# Mutations in a minibinder designed against an Embleya sigma-70 factor

The target is a DNA-directed RNA polymerase sigma-70 factor from Embleya, and the sequence may cover only one domain.

Target sequence: MSPTDAAIGGEPRTLPVSFHAYRQAHAATWLDYARVHLDDPDRARTLVARALLDLARTWAHALRRPNVHAYAWALFRRHLDEYSPHPARIAVATSPHTPSLPGRHYDVLILRTRLRCSAEQVADLLGTTADGVRCDLRWALRRSATHPGTTDPSEDIP

Starting binder, 87 residues: DDDDESAARMFRRLRRALRKLIRRLKRLKKGKDIDAEEKEEIRLLIKEIAILLYMLYKYKRAYRRRYARLLRRRRRRDRDVDRDRDD

Backbone model:
């Protein structure tokens, strides 16, 4: 089966190898991120499965976007926000020890500190640069440091 | 194991897909009078190739360990030549 036929064939089992590689590289992190924000592991699995199906169905469109990784992350975040628009996200954002953060800085904070992804892993996932991730993390940690107790400076945050 | 075998199979699929995409890219870039549609196809191919290269990098250690073990266990004479490595 040629790659072009698989991409056009459109059925889930005939999806391009590039989609399967993307899913295999990142699906576990999507699940871990969802589990931080949802009480129920089954809900996290269901949400990630729905987001991956949506990405699969729109994979050709994703490849046409300027930044495939940013497209995929935004798609996942839309599913997470719609599935649980209020309790977990608002509780984290409104903690008296967690200042309001721009969405990108919040994502970086969770990925680096709670999921312990490297700056390079986060950059690949979000479609940005490792230096930008390091900057975003330093900024987020500095704001959290003015309110000790909201962010534990774990070992090994580069 | 099943996880190691699945990773090795994915790595081989990635390498084959990558070679096909690179050949397609080379043919399009050598064409004369490249129109707007062909330029867009070239851009999309470059993006898909970049994704495959990234994934190959992530799998390369697991694949190399498994491949080296498989070659040592199998009798090269029955499998024909060792083949070659591809790029």
């Amino acid at each position: 089966m040629s790659p072009t036929d698989a991409a056009i064939g459109g059925e889930p089992r005939t999806l391009p190898v590039s989609f399967h590689a993307y899913r295999q590289a990142h699906a576990a992190t999507w699940l871990d991120y969802a589990r931080v924000h949802l009480d129920d592991p089954d809900r996290a699995r269901t949400l990630v499965a729905r987001a991956l199906l949506d990405l699969a169905r729109t994979w050709a469109h994703a490849l046409r976007r300027p930044n495939v990784h940013a497209y995929a992350w935004a798609l996942f975040r839309r599913h997470l926000d719609e599935y649980s628009p209020h309790p977990a996200r608002i509780a984290v954002a409104t903690s008296p020890h967690t200042p309001s953060l721009p969405g990108r800085h919040y994502d970086v904070l969770i990925l680096r500190t709670r999921l312990r992804c490297s700056a390079e892993q986060v950059a690949d996932l979000l479609g940005t640069t490792a230096d930008g991730v390091r900057c975003d993390l330093r900024w987020a940690l500095r704001r959290s440091a003015t309110h000790p107790g909201t962010t534990d400076p774990s070992e090994d945050i580069p | 194991d099943d996880d190691d075998e699945s990773a090795a199979r994915m790595f081989r699929r990635l390498r084959r897909a990558l070679r096909k995409l690179i050949r397609r890219l080379k043919r399009l870039k050598k064409g004369k009078d490249i129109d707007a549609e062909e330029k867009e196809e070239i851009r999309l191919l470059i993006k898909e190739i970049a994704i495959l290269l990234y994934m190959l990098y992530k799998y390369k250690r697991a694949y190399r360990r498994r491949y080296a073990r498989l070659l040592r266990r199998r009798r090269r004479r029955d499998r024909d030549v060792d083949r070659d490595r591809d790029d």

The target site is mostly helical. It comprises Val17, Ser18, His20, Ala21, Tyr22, Gln24, Ala25 and His26, along with Ala60, Leu63, Arg64, His69, Asp124 and the loop residues Pro16 and Arg65.

All structures and outcomes here come from computational prediction, without experimental confirmation. Each design is compared with the parent sequence, meaning the best so far. Mutations are always in the binder, which initially has no reliably modelled position on the target.

## Design 1: R43M+L44T+K58F

R43M+L44T+K58F scores below the parent sequence. The binder's second helix loses two positive charges and trades a leucine for a small polar residue. Neither sequence docks reliably, so contacts cannot explain the difference.

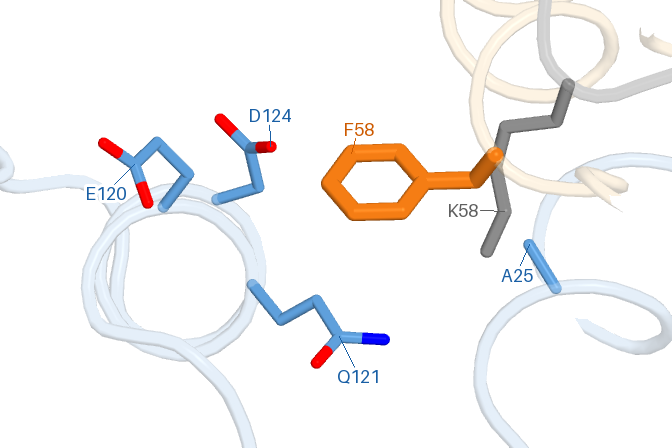
K58F with target Ala25, Glu120, Gln121 and Asp124, with the old side chain gray, the new one orange and target residues blue. Each close-up shows one of several predicted models, with close polar atoms joined by dashes; some don't hold up in repeat predictions, and the text doesn't count them.

## Design 2: K47E+E48F+L52M

With K47E+E48F+L52M, predicted affinity falls. The mutations reverse one charge on the second helix, replace its acidic neighbour with an aromatic ring and make position 52 more flexible. Placement remains uncertain.

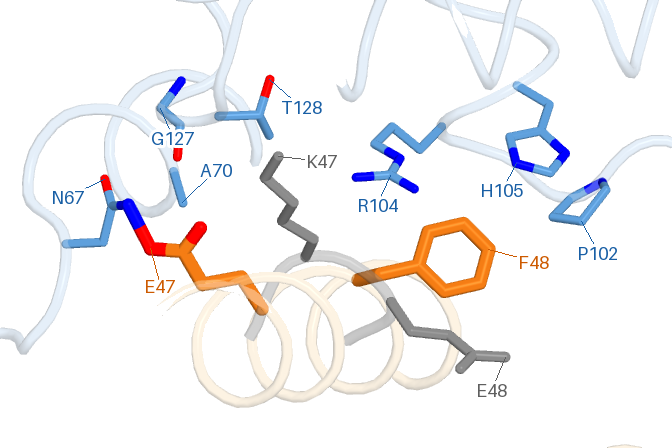
K47E+E48F with target Asn67, Arg104 and His105, the old binder overlaid on the new pose.

## Design 3: R43Q+E48M+L52D

R43Q+E48M+L52D is predicted to be damaging. Position 43 becomes neutral, and an acidic group effectively moves from 48 to 52, about one helical turn along. No dependable interface emerges.

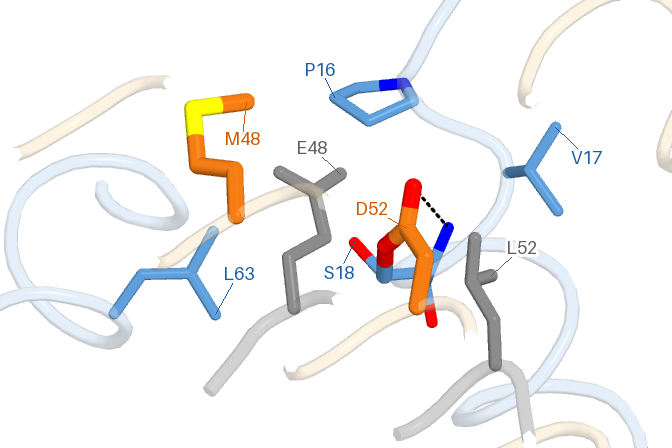
E48M+L52D with target Pro16, Val17, Ser18 and Leu63.

## Design 4: A17M+E48M+Y59N

For A17M+E48M+Y59N, predicted affinity decreases. Each helix gains a methionine and binder Tyr59 loses its ring, but the model is too uncertain to assign a cause.

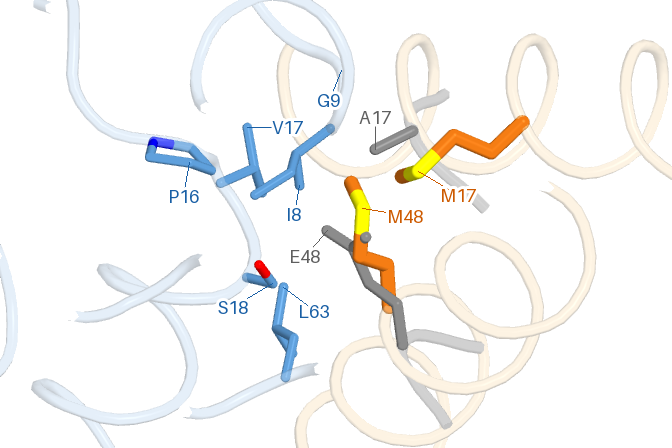
E48M+A17M with target Pro16, Val17, Ser18 and Leu63.

## Design 5: M10L+Y54N+Y59Q

M10L+Y54N+Y59Q scores below the parent. Amides replace two tyrosines, keeping hydrogen-bonding capacity but offering less packing surface, and position 10 becomes branched. Docking stays unresolved.

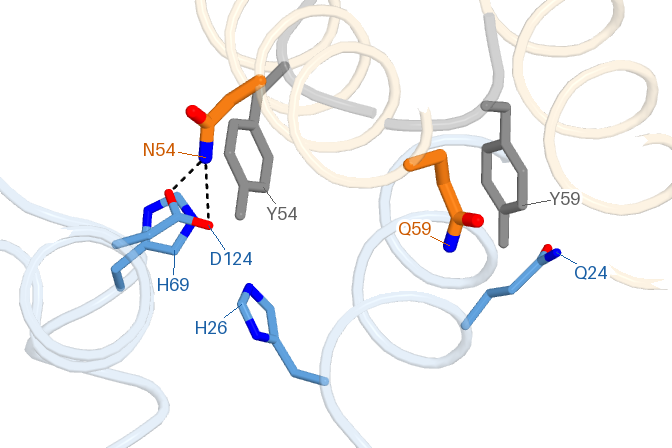
Y54N+Y59Q with target Gln24, His26, His69 and Asp124.

## Design 6: M10W+R13L+K47F

Predicted affinity falls with M10W+R13L+K47F. Adding hydrophobic bulk to both helices, at the cost of two positive charges, does not settle the binder on the target.

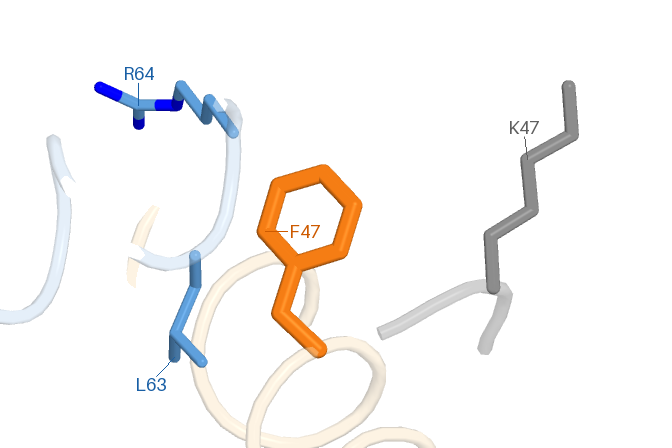
K47F with target Leu63 and Arg64, the old binder overlaid on the new pose.

## Design 7: K20L+K47W+M55I

The combination K20L+K47W+M55I is predicted to be damaging. Two lysines become hydrophobic, and position 55 takes a β-branched residue, generally less favorable in helices. There are no trustworthy contacts to interpret.

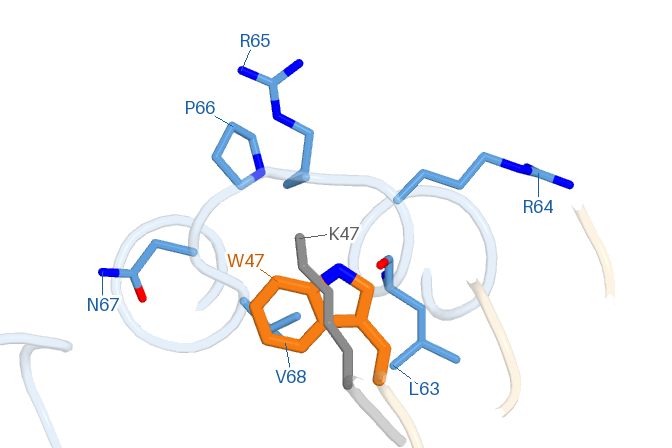
K47W with target Leu63, Arg64, Arg65 and Pro66.

## Design 8: L44S+E48T+Y59G

L44S+E48T+Y59G decreases predicted affinity. All three residues become smaller and less helix-forming, which might weaken the second helix, although the uncertain model cannot confirm this.

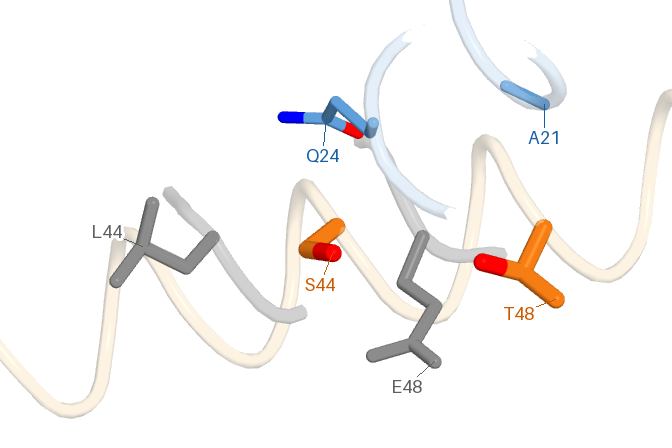
E48T+L44S with target Ala21 and Gln24, the old binder overlaid on the new pose.

## Design 9: E48D+Y54E+K58T

E48D+Y54E+K58T scores below the parent. The acid at 48 shortens, and the second helix becomes more negative while losing a ring. Its position on the target remains undefined.

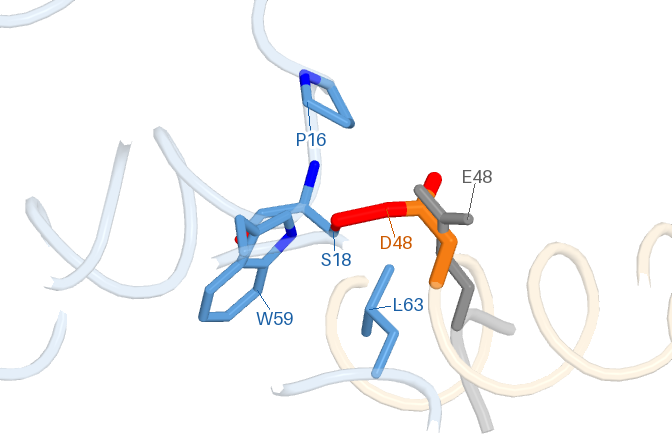
E48D with target Pro16, Ser18, Trp59 and Leu63.

## Design 10: M55L+Y59D+A68R

With M55L+Y59D+A68R, predicted affinity decreases. Position 55 stays hydrophobic while 59 and 68 acquire opposite charges. No reliable complex is available to explain the result.

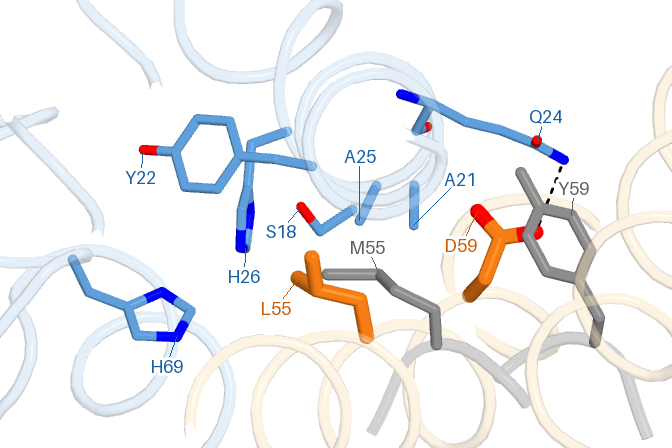
M55L+Y59D with target Ser18, Ala21, Tyr22, Gln24 and Ala25.

## Design 11: M55L+Y57G+D86A

M55L+Y57G+D86A is predicted to be advantageous and becomes the parent sequence. The binder now adopts a defined position, with its Leu55 resting against target Ser18, Ala21 and Tyr22. Binder Gly57 and Ala86 make no persistent contact with the target.

Leucine plausibly suits this largely nonpolar patch, being hydrophobic and less flexible than methionine. However, M55L also appears in design 10, so it is not sufficient in every background. The difference could lie in keeping Tyr59, avoiding A68R, or indirect effects of Y57G and D86A.

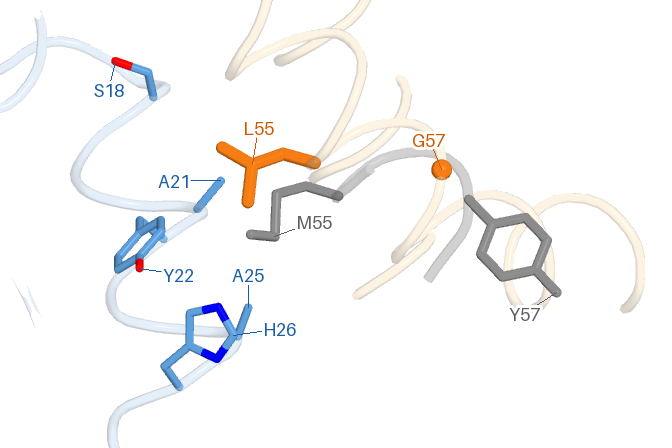
M55L+Y57G with target Ser18, Ala21, Tyr22, Ala25 and His26.

## Design 12: R24K+Y54Q+Y59N

The modelled interface deteriorates with R24K+Y54Q+Y59N. In the parent, binder Tyr54 hydrogen-bonds to target His26 and lies against His69 and Asp124, whereas Gln54 makes only a hydrogen bond to His69. Binder Tyr59 covers target Ala21 and Gln24 and hydrogen-bonds to the Ala21 backbone, but Asn59 holds no lasting contact. Binder position 24 stays off the interface with either residue.

The binder shifts. Its Leu14 leaves target Val17 and Ala21, and its Leu55 leaves Ser18. Binder Met10 and Arg13 reach target Gln24 and His20, respectively, but Arg13 also approaches the similarly charged target Arg23. The amides probably cannot replace the tyrosines' combination of reach, packing and hydrogen bonding.

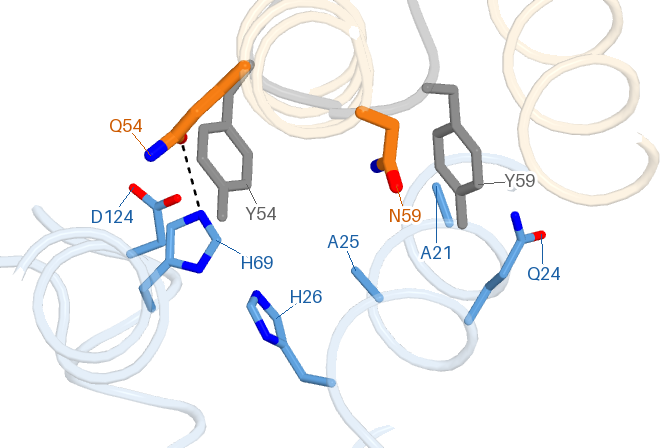
Y54Q+Y59N with target Ala21, Gln24, His26, His69 and Asp124.

## Design 13: L14I+K20R+E48D

Predicted affinity rises sharply with L14I+K20R+E48D, and this design becomes the parent. Binder Asp48 retains the hydrogen bond to target Ser18 and the packing against Leu63 that Glu48 provided. Binder Ile14 keeps target Ala21 but loses Val17, which Arg20 now grazes where Lys20 had no stable contact.

Elsewhere, binder Ala17 and Leu52 meet target Val17 as Arg13 leaves it, and binder Met10 gains target Gln24. These conservative mutations may let the helices seat better, enclosing Val17 with nonpolar side chains. None is tested alone, and E48D also occurs in the lower-scoring design 9, so the gain belongs to the combination.

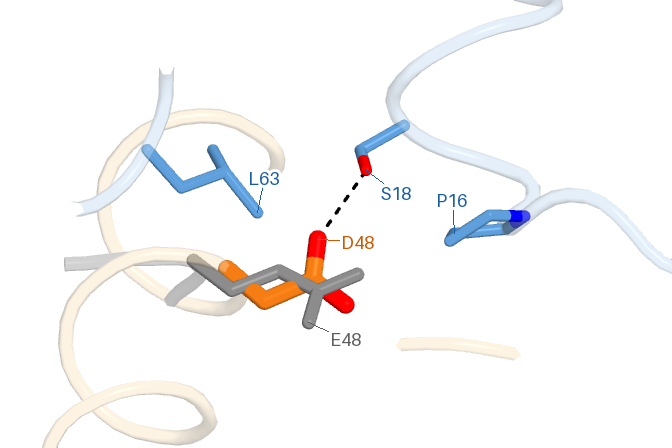
E48D with target Pro16, Ser18 and Leu63.

## Design 14: S6R+E40D+Y54Q

S6R+E40D+Y54Q scores far below the parent, and the binder no longer docks reliably. In the parent, binder Ser6 hydrogen-bonds to target Gln24, and binder Glu40 forms a salt bridge with target Arg64. Binder Tyr54 lies against target His69 and Asp124 and hydrogen-bonds to the latter.

Arginine may be too large at 6, aspartate too short at 40, and glutamine short of packing surface at 54. Their separate effects are unknown.

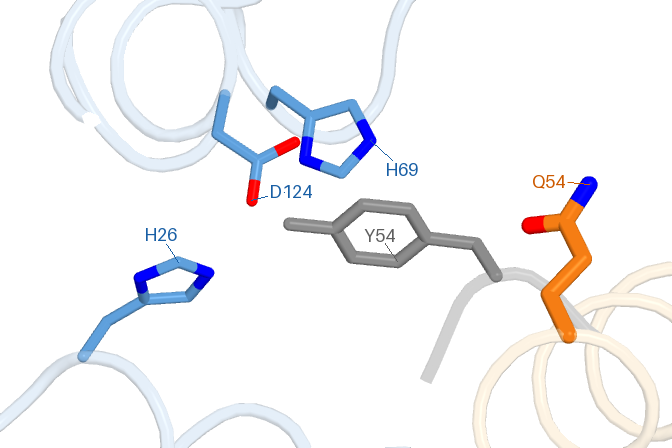
Y54Q with target His26, His69 and Asp124, the variant overlaid on the parent's pose.

## Design 15: L44Y+L52Y+L55H

With L44Y+L52Y+L55H, the modelled interface deteriorates markedly. Binder Tyr44 touches target Ala60 and Leu63, as leucine did. Binder Tyr52 keeps target Val17 but exchanges Ser18 for Ala21. Binder His55 keeps target Ala21 and Tyr22, loses Ser18, and gains packing and a hydrogen bond with His69.

The binder shifts, forming hydrogen bonds from its Lys47 to the backbone of target Leu63 and Arg65, and from its Asp48 to that of Ser18. Meanwhile, binder Ser6 loses target Gln24, and Met10 loses His20 and Ala21. The bulkier, more polar rings may displace the first helix, at a cost the new hydrogen bonds do not repay.

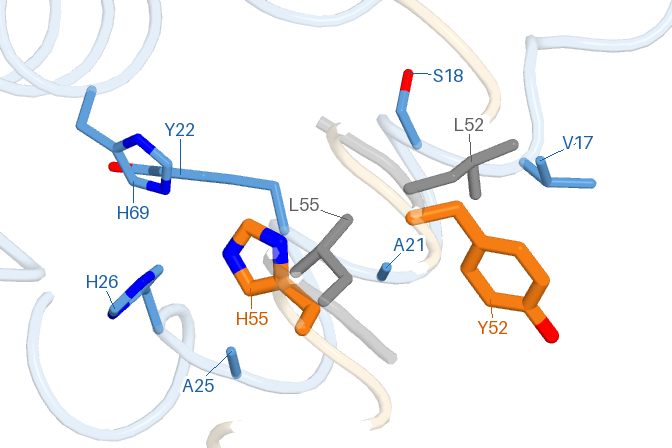
L55H+L52Y with target Val17, Ser18, Ala21, Tyr22 and His69.

## Final design and interface preferences

Design 13 is the best overall. It carries L14I+K20R+E48D+M55L+Y57G+D86A, scores far above the starting binder and has a confidently modelled interface.

Final sequence: DDDDESAARMFRRIRRALRRLIRRLKRLKKGKDIDAEEKEEIRLLIKDIAILLYLLGKYKRAYRRRYARLLRRRRRRDRDVDRDRAD

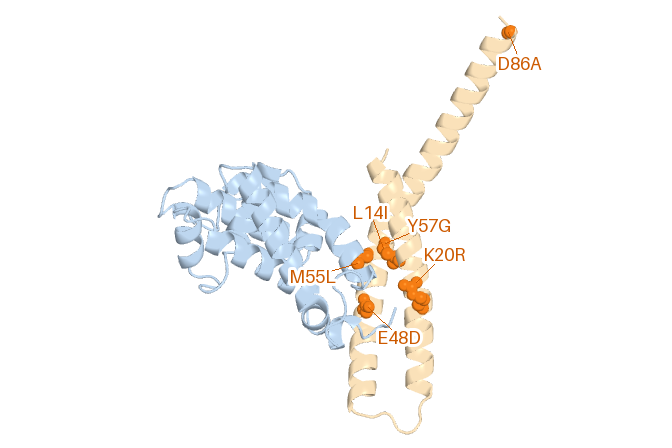
The final complex, with the target pale blue, the binder pale orange and side chains that differ from the start as orange spheres.

The predictions favor a mainly aliphatic binding face. On the binder's first helix, Met10, Ile14 and Ala17 cover target Val17, His20, Ala21 and Gln24. On its second, Leu44, Ile51, Leu52 and Leu55 cover target Val17, Ser18, Ala21, Tyr22, Ala60 and Leu63, with binder Lys47 also resting on Leu63.

They also favor tyrosines that both pack and hydrogen-bond: binder Tyr54 at target Asp124, beside His69, and binder Tyr59 at the backbone of target Ala21 and Ala25. Matched polar groups complete the interface. Binder Ser6 and Asp48 hydrogen-bond to target Gln24 and Ser18, and binder Glu40 and Lys58 form salt bridges with target Arg64 and Asp124, respectively.

The predictions disfavor combinations that remove the rings at 54 or 59, put rings in place of the leucines at 44, 52 and 55, or enlarge Ser6 while shortening Glu40. Because every design changes several residues, these preferences are inferred from groups of mutations.